The target is a DUF1934 domain-containing protein from Mycoplasma.

Target sequence: MSKKITFVSNINHNGDTQEISFEAAVEITTYEGFTVYEFKEPNMNVMNRIEIAPEYANIFAGPSTINLELNKTIAIQYETPQGILLLDSYLEEMDCTDENNVKFQYTLSQQDQIVGRYNITLKIEG

Starting nanobody, numbered sequentially along the chain: EVQLVESGGGLVQAGGSLRLSCAASGSILSNNLLRWYRQAPGKQRELVASINGGGSTNYVDSVKGRFTISRDNAENTLYLQMNSLKPEDTAVYYCWDQASPYVPLYYWGQGTQVTVSS

The two are predicted to dock like this:
């Protein structure tokens, strides 16, 4: 069974806007009430795991996790080669009624200032 | 792990040219937002030029018409062609790669020194 994900992230970092998009082979499973999307991100060649539920999202892309909960501020520590980013996440919107067409939007903040806004689309074919 | 390695810097007389290169490993540059920044002693790091995944470019006003940013996808390398160099272009030049679709994670090169003498 070969399924393909079309991944789109629309990014705003303090007025710098960017879109990152790609296609990859995807494995879709269920875990503890989440729909789980696993694929290899092609630019950094690392496995991504995105767990989706109506009020939650968890993003695993490396050693750290981005935890998102709808309308709730979550403190996260994101490990990078430059050090640990201390961030507050806030999931603003989640549309996962169709597991083949998921859309969610979140912010990341530092010291009560938004440092990024992300609009993620997961589209599944196959 | 992502590594960005700049080369091509050096000492040049005013009016001269240099071509900076930034070779990447661990990140494929072809669809990323890429930038050159520079930092003169005692000053903040400033944007010089950017190129997005679609190939659209932007430049700071002080370098427009003199500098050209480009990307070679086959060599996974970012370039900055610098012409008509001026002493005020003297700085350490850094390449920059927007590496994550999820977090404000950027990778910086270690920098290459450009010195423009009068």
């Amino acid at each position: 069974m070969s399924k393909k994900i079309t991944f789109v992230s629309n990014i705003n970092h303090n007025g710098d806007t960017q879109e990152i998009s790609f296609e990859a082979a995807v494995e879709i499973t269920t875990y503890e009430g989440f729909t789980v999307y696993e694929f290899k991100e092609p630019n950094m060649n690392v496995m991504n795991r995105i767990e989706i539920a109506p009020e939650y999202a968890n993003i695993f892309a490396g050693p750290s996790t981005i935890n998102l909960e709808l309308n709730k501020t979550i403190a996260i520590q994101y490990e990078t080669p430059q050090g640990i980013l201390l961030l507050d996440s806030y999931l603003e919107e989640m549309d996962c009624t169709d597991e083949n067409n998921v859309k969610f939007q979140y912010t990341l903040s530092q010291q009560d200032q938004i440092v990024g806004r992300y609009n993620i689309t997961l589209k599944i074919e196959g | 792990e992502v590594q960005l390695v700049e080369s091509g810097g050096g000492l040049v007389q005013a009016g001269g040219s240099l071509r900076l290169s930034c070779a990447a490993s661990g990140s494929i540059l072809s669809n990323n937002l890429l930038r050159w920044y520079r930092q003169a002693p005692g000053k903040q790091r400033e944007l010089v030029a950017s190129i997005n995944g679609g190939g659209s470019t932007n430049y700071v006003d002080s370098v427009k018409g003199r500098f050209t940013i480009s990307r070679d996808n086959a060599e996974n390398t970012l370039y900055l062609q610098m012409n008509s160099l001026k002493p005020e272009d003297t700085a350490v030049y850094y390449c920059w790669d927007q590496a994550s679709p999820y977090v404000p994670l950027y990778y910086w090169g270690q920098g290459t020194q450009v010195t423009v003498s009068s």

All structures and binding effects described here were computed, and none was measured.

## Round 1: L33N

The first mutation was L33N in the binder's CDR1, where the leucine had rested against Q18 on a strand of the target. The variant was predicted to bind better and became the reference.

N33 made a hydrogen bond to the backbone of target E19. This stretch of the target is polar, so an amide that could pair with the backbone probably suited it more than a hydrocarbon side chain did.

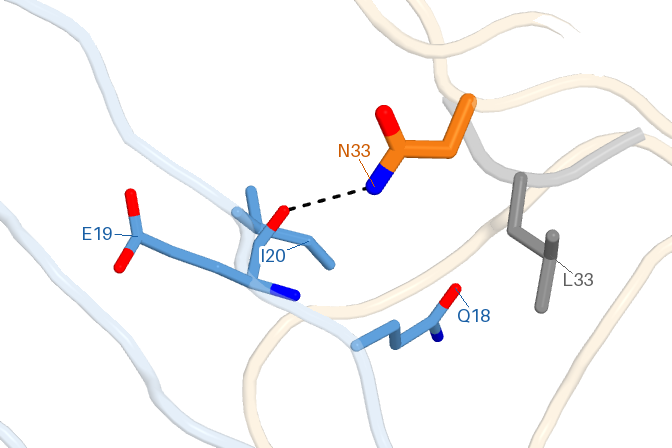
L33N near target Q18, E19 and I20, with the old side chain in gray, the new one in orange and the target's residues in blue. The close-ups each come from a single predicted structure, whose polar contacts are dashed; the description keeps to bonds found in a majority of the models.

## Round 2: Y106G

Y106G removed a side chain from the binder's CDR3. This tyrosine had touched target H13 and Q82 in the starting design, but had no consistent contact in the current reference. The mutation was predicted to impair binding severely and was discarded.

G106 made no lasting contact either, so the contacts do not explain the loss. Glycine may have made the loop too flexible to hold its binding shape.

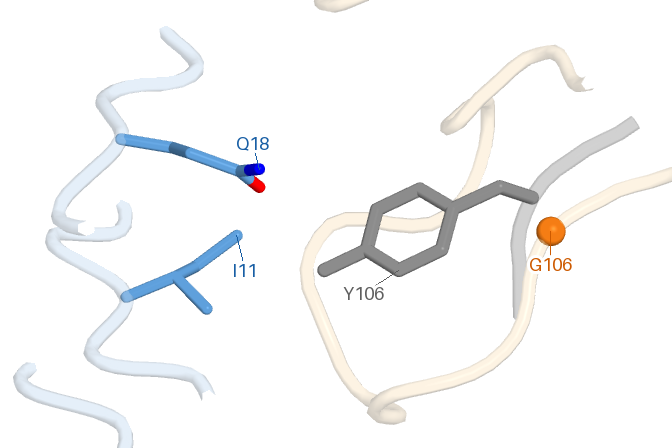
Binder mutation Y106G, shown with target I11 and Q18.

## Round 3: Y107F

Next, Y107F took the hydroxyl off a CDR3 tyrosine that only grazed M44, in a target loop. The score was essentially unchanged, and the reference kept its tyrosine.

F107 packed against M44, and binder N32 picked up a contact with target N43, but these brought no net benefit. The hydroxyl seemed to matter little in this background.

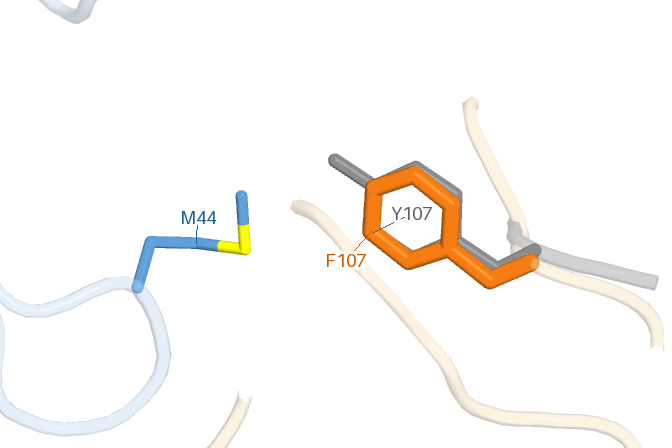
Y107F, shown with target M44.

## Round 4: Y106Q

Y106Q put glutamine in place of the CDR3 tyrosine that lacked a stable partner on the target. This variant was far superior by the score and took over as the reference, with N33 retained.

Q106 hydrogen-bonded to target H13, and nearby binder P104 gained packing against the same histidine. A slimmer polar side chain may have reached H13 more easily and let the loop settle against it. Together with the glycine result, this suggests that simply removing the ring was not enough.

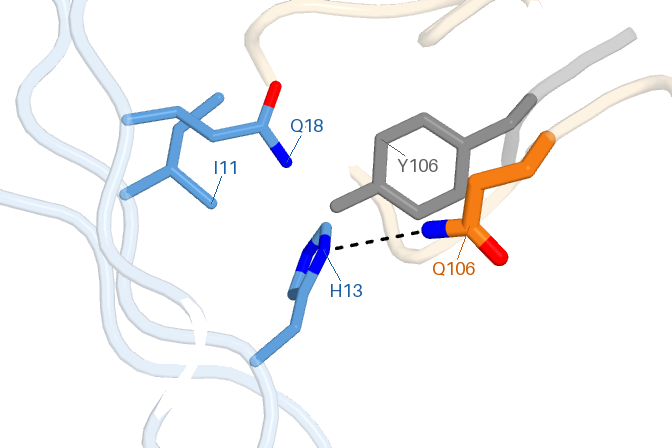
Binder mutation Y106Q, shown with target I11, H13 and Q18.

## Round 5: Y102V

Y102V changed a CDR3 residue that sat in a largely hydrophobic pocket formed by the target's strands. The tyrosine packed against F7, I50, I59, A61 and I66 and hydrogen-bonded to N48, while its backbone bonded to the target's own Y106. With valine, the binder was predicted to bind far worse, and the reference stood.

No reliable bound arrangement emerged for the variant. Valine is hydrophobic but short, and it probably left much of the pocket empty.

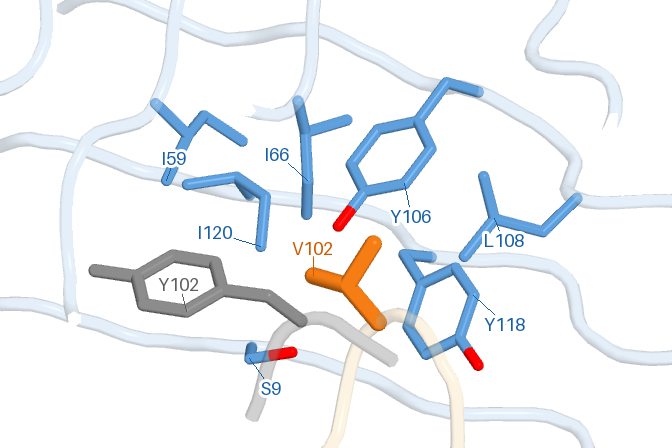
Y102V laid onto the earlier design's pose, with target S9, I59, I66, Y106, L108, Y118 and I120.

## Round 6: R35Y

R35Y replaced the CDR1 arginine that formed a salt bridge with target D16. It was much inferior by the score and was not kept.

The variant could not be placed on the target with confidence, so its contacts are unknown. Tyrosine has no positive charge to offer an aspartate, which makes loss of the salt bridge a plausible cause.

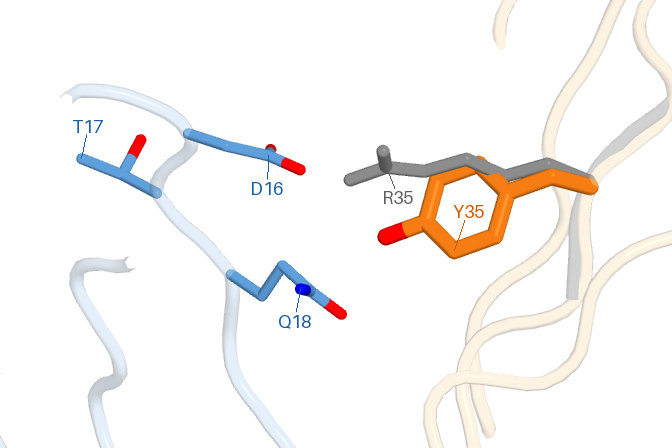
R35Y laid onto the earlier design's pose, with target D16, T17 and Q18.

## Round 7: Y102K

Y102K put lysine in place of the binder tyrosine that filled the pocket around target F7, I50 and I59 and bonded to N48. Binding was predicted to be far worse, so Y102 stayed.

The model gave no trustworthy pose. Lysine has more reach than valine, but it would bring a charge among nonpolar side chains, where shedding water is costly. It also lacks the broad face of a ring.

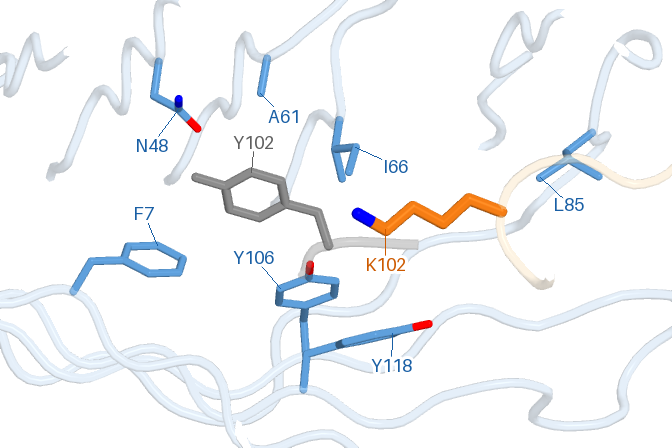
Y102K laid onto the earlier design's pose, with target F7, N48, A61, I66, L85, Y106 and Y118.

## Round 8: Q98K and V103F

Two CDR3 mutations, Q98K and V103F, were made together. Q98 had packed against target I11 and Q18 and hydrogen-bonded to Q18, while V103 had nestled against I66, Y78 and L108. The pair was predicted to impair binding greatly, and both were dropped.

The binding mode became uncertain. Phenylalanine may have been too large for the valine's space, or lysine may have disrupted the pairing with Q18. Neither was tested alone, so the blame cannot be assigned.

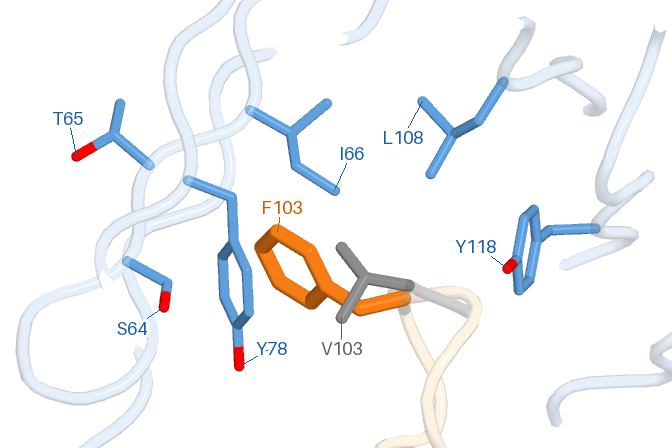
V103F, shown with target S64, T65, I66, Y78, L108 and Y118.

## Round 9: L29F and Y102F

This round combined L29F in CDR1 with Y102F in CDR3. L29 had no persistent contact with the target, whereas Y102 occupied the hydrophobic pocket and bonded to N48. The double mutant was superior by the score and became the reference, carrying N33 and Q106 with it.

F102 still packed against target F7, I50, I59 and A61 and kept the backbone bond to target Y106. It gave up the N48 bond and the I66 contact, but reached I120. F29 had no regular partner, although neighboring binder S30 gained a hydrogen bond to the backbone of target P42.

A fully nonpolar ring may have suited the pocket, or F29 may have helped shape CDR1. The gain can only be credited to the pair.

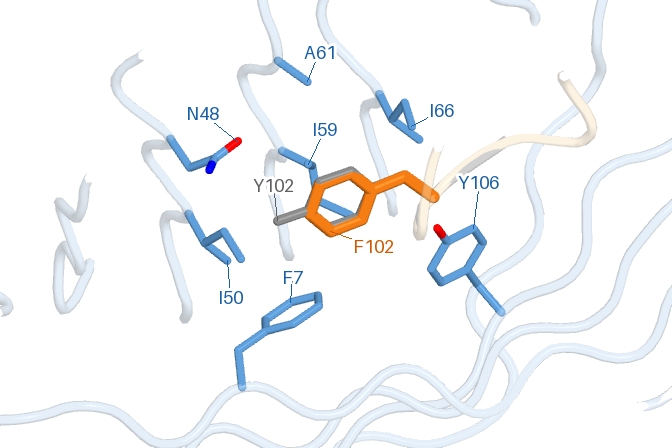
Y102F, shown with target F7, N48, I50, I59, A61, I66 and Y106.

## Round 10: R35K

R35K swapped one positive side chain for another at the binder's salt bridge with target D16. The variant was predicted to bind much worse and was set aside.

K35 only brushed target Q18, and the salt bridge was gone. The binder also lost the contact between its framework V2 and target P81, along with the hydrogen bonds from S30 to P42 and from Q106 to H13. Charge alone was apparently insufficient. Arginine's longer reach and flat guanidinium group may be needed to engage D16 and keep the binder aligned.

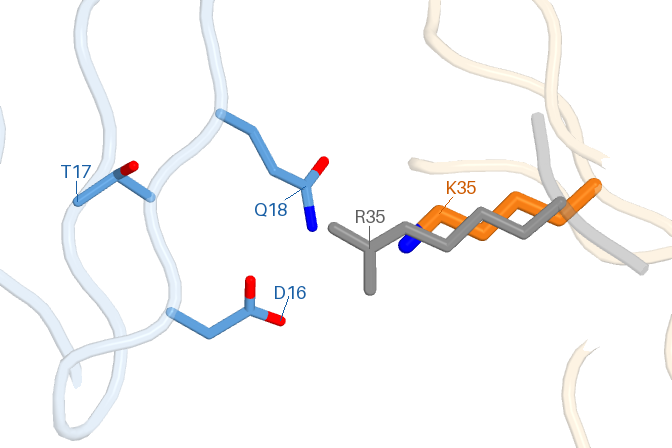
R35K, shown with target D16, T17 and Q18.

## Round 11: Y107M

Y107M altered the CDR3 tyrosine that, in this reference, lay against Q82 in a target loop. It was inferior by the score, and the tyrosine was retained.

M107 found no consistent partner, and binder V2 lost its packing on target P81. Since phenylalanine had been tolerated in an earlier background, a flat ring probably supports this edge of the interface better than a flexible chain.

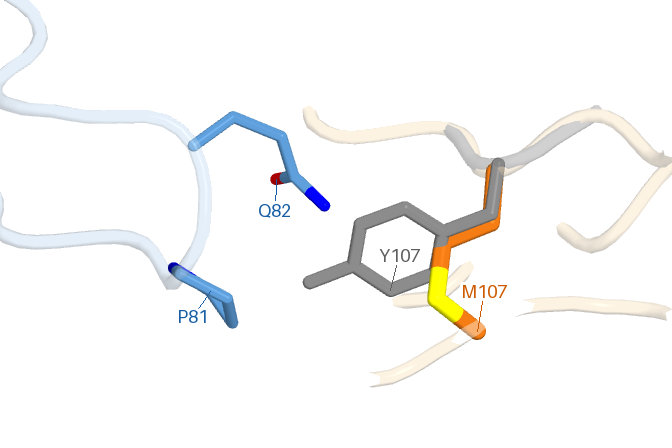
Y107M, shown with target P81 and Q82.

## Round 12: P101N

P101N replaced a CDR3 proline that packed against target F7 and I20 and made a backbone hydrogen bond to S9. The mutation was predicted to impair binding sharply and was not carried forward.

N101 kept only the I20 contact. Binder N32 gained packing on target I20, and V103 on L87, but V2, S30 and N31 lost their respective contacts with target P81, P42 and F22. Proline likely both supplied a nonpolar surface and stiffened the loop just before F102, and asparagine is poorly suited to either job.

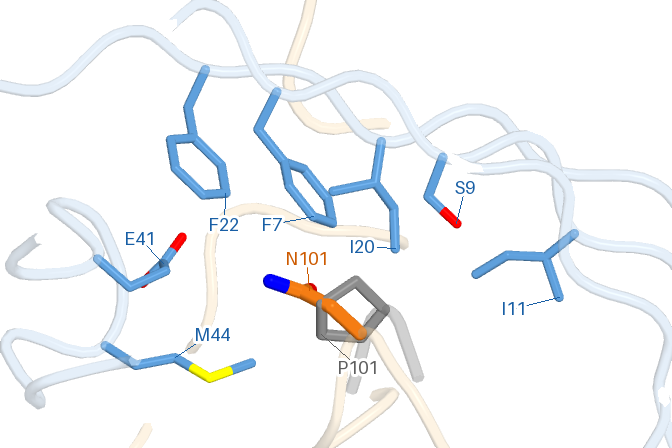
P101N, shown with target F7, S9, I11, I20, F22, E41 and M44.

## Round 13: I28T and L105S

I28T in CDR1 was paired with L105S in CDR3. I28 had rested on target M44, and L105 on target T80. By the score, the variant was far inferior, and the reference was unchanged.

T28 barely reached target N43, while S105 made only glancing contact with T80 and Q82. Both mutations traded a hydrophobic side chain for a smaller polar one, so lost packing is a likely explanation, though their separate effects are unknown.

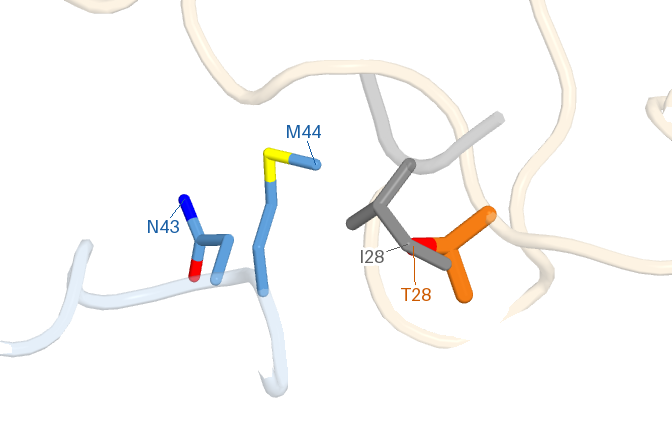
I28T, shown with target N43 and M44.

## Round 14: R35Y

R35Y was tried again, now in the reference containing F29 and F102, where binder R35 still paired with target D16. Once more the variant was predicted to bind far worse, and it was rejected.

It again had no dependable pose. The intervening mutations had apparently not reduced the binder's reliance on this arginine.

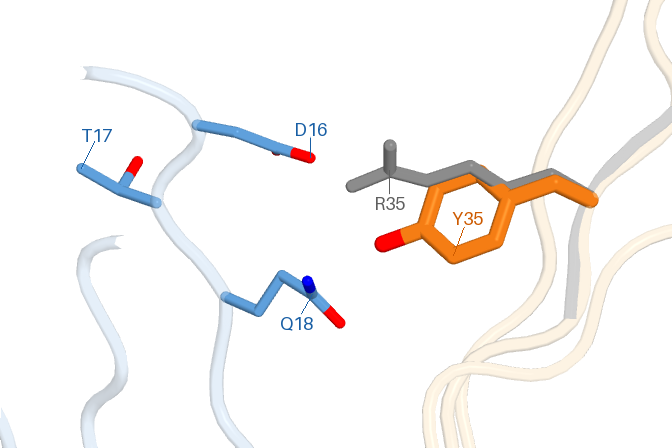
R35Y laid onto the earlier design's pose, with target D16, T17 and Q18.

## Round 15: Y107K

Y107K introduced a charge in place of the binder tyrosine that packed on target Q82. This was predicted to impair binding heavily, so the reference held.

K107 made no sustained contact. Binder Q98 gained packing on target I20, but V2 lost P81, just as it had with methionine. Losing the ring probably loosened this edge again, and an unpaired charge may have added to the cost.

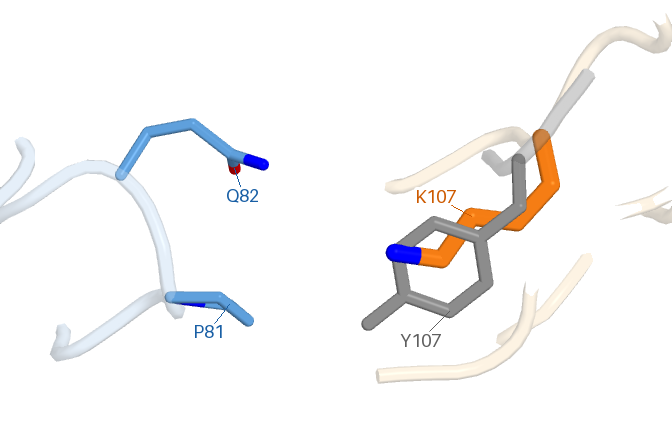
Y107K, shown with target P81 and Q82.

## The final design and what the target favors

The best design was the reference from round 9, carrying L29F, L33N, Y102F and Y106Q. It was predicted to bind far better than the starting nanobody, with a confidently modelled interface.

Final sequence: EVQLVESGGGLVQAGGSLRLSCAASGSIFSNNNLRWYRQAPGKQRELVASINGGGSTNYVDSVKGRFTISRDNAENTLYLQMNSLKPEDTAVYYCWDQASPFVPLQYWGQGTQVTVSS

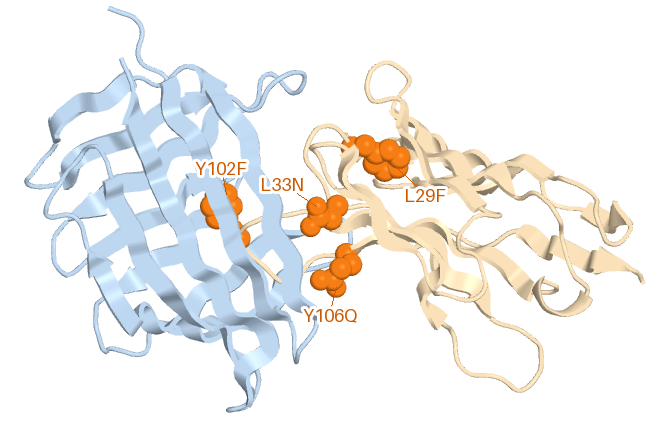
The whole final complex, with the target in pale blue, the binder in pale orange and the side chains that differ from the start as orange spheres.

The predictions favor a hydrophobic CDR3 core. Binder position 102 wants an aromatic ring in the pocket lined by target F7, I50, I59 and A61, and position 101 wants proline against F7 and I20. V103 and L105 extend this packing, and I28 in CDR1 covers target M44, although these three were changed only in double mutants.

Around that core, the predictions favor specific polar partners: arginine at binder position 35 for target D16, asparagine at 33 for Q18 and the E19 backbone, and glutamine at 106 for H13. Binder Q98 also bonds to Q18, but was never changed alone. At 107, an aromatic ring is preferred near the target loops.

By these predictions, the things to avoid are a short or charged side chain at 102, asparagine at 101, glycine at 106, a flexible chain at 107, and replacing R35, even with lysine.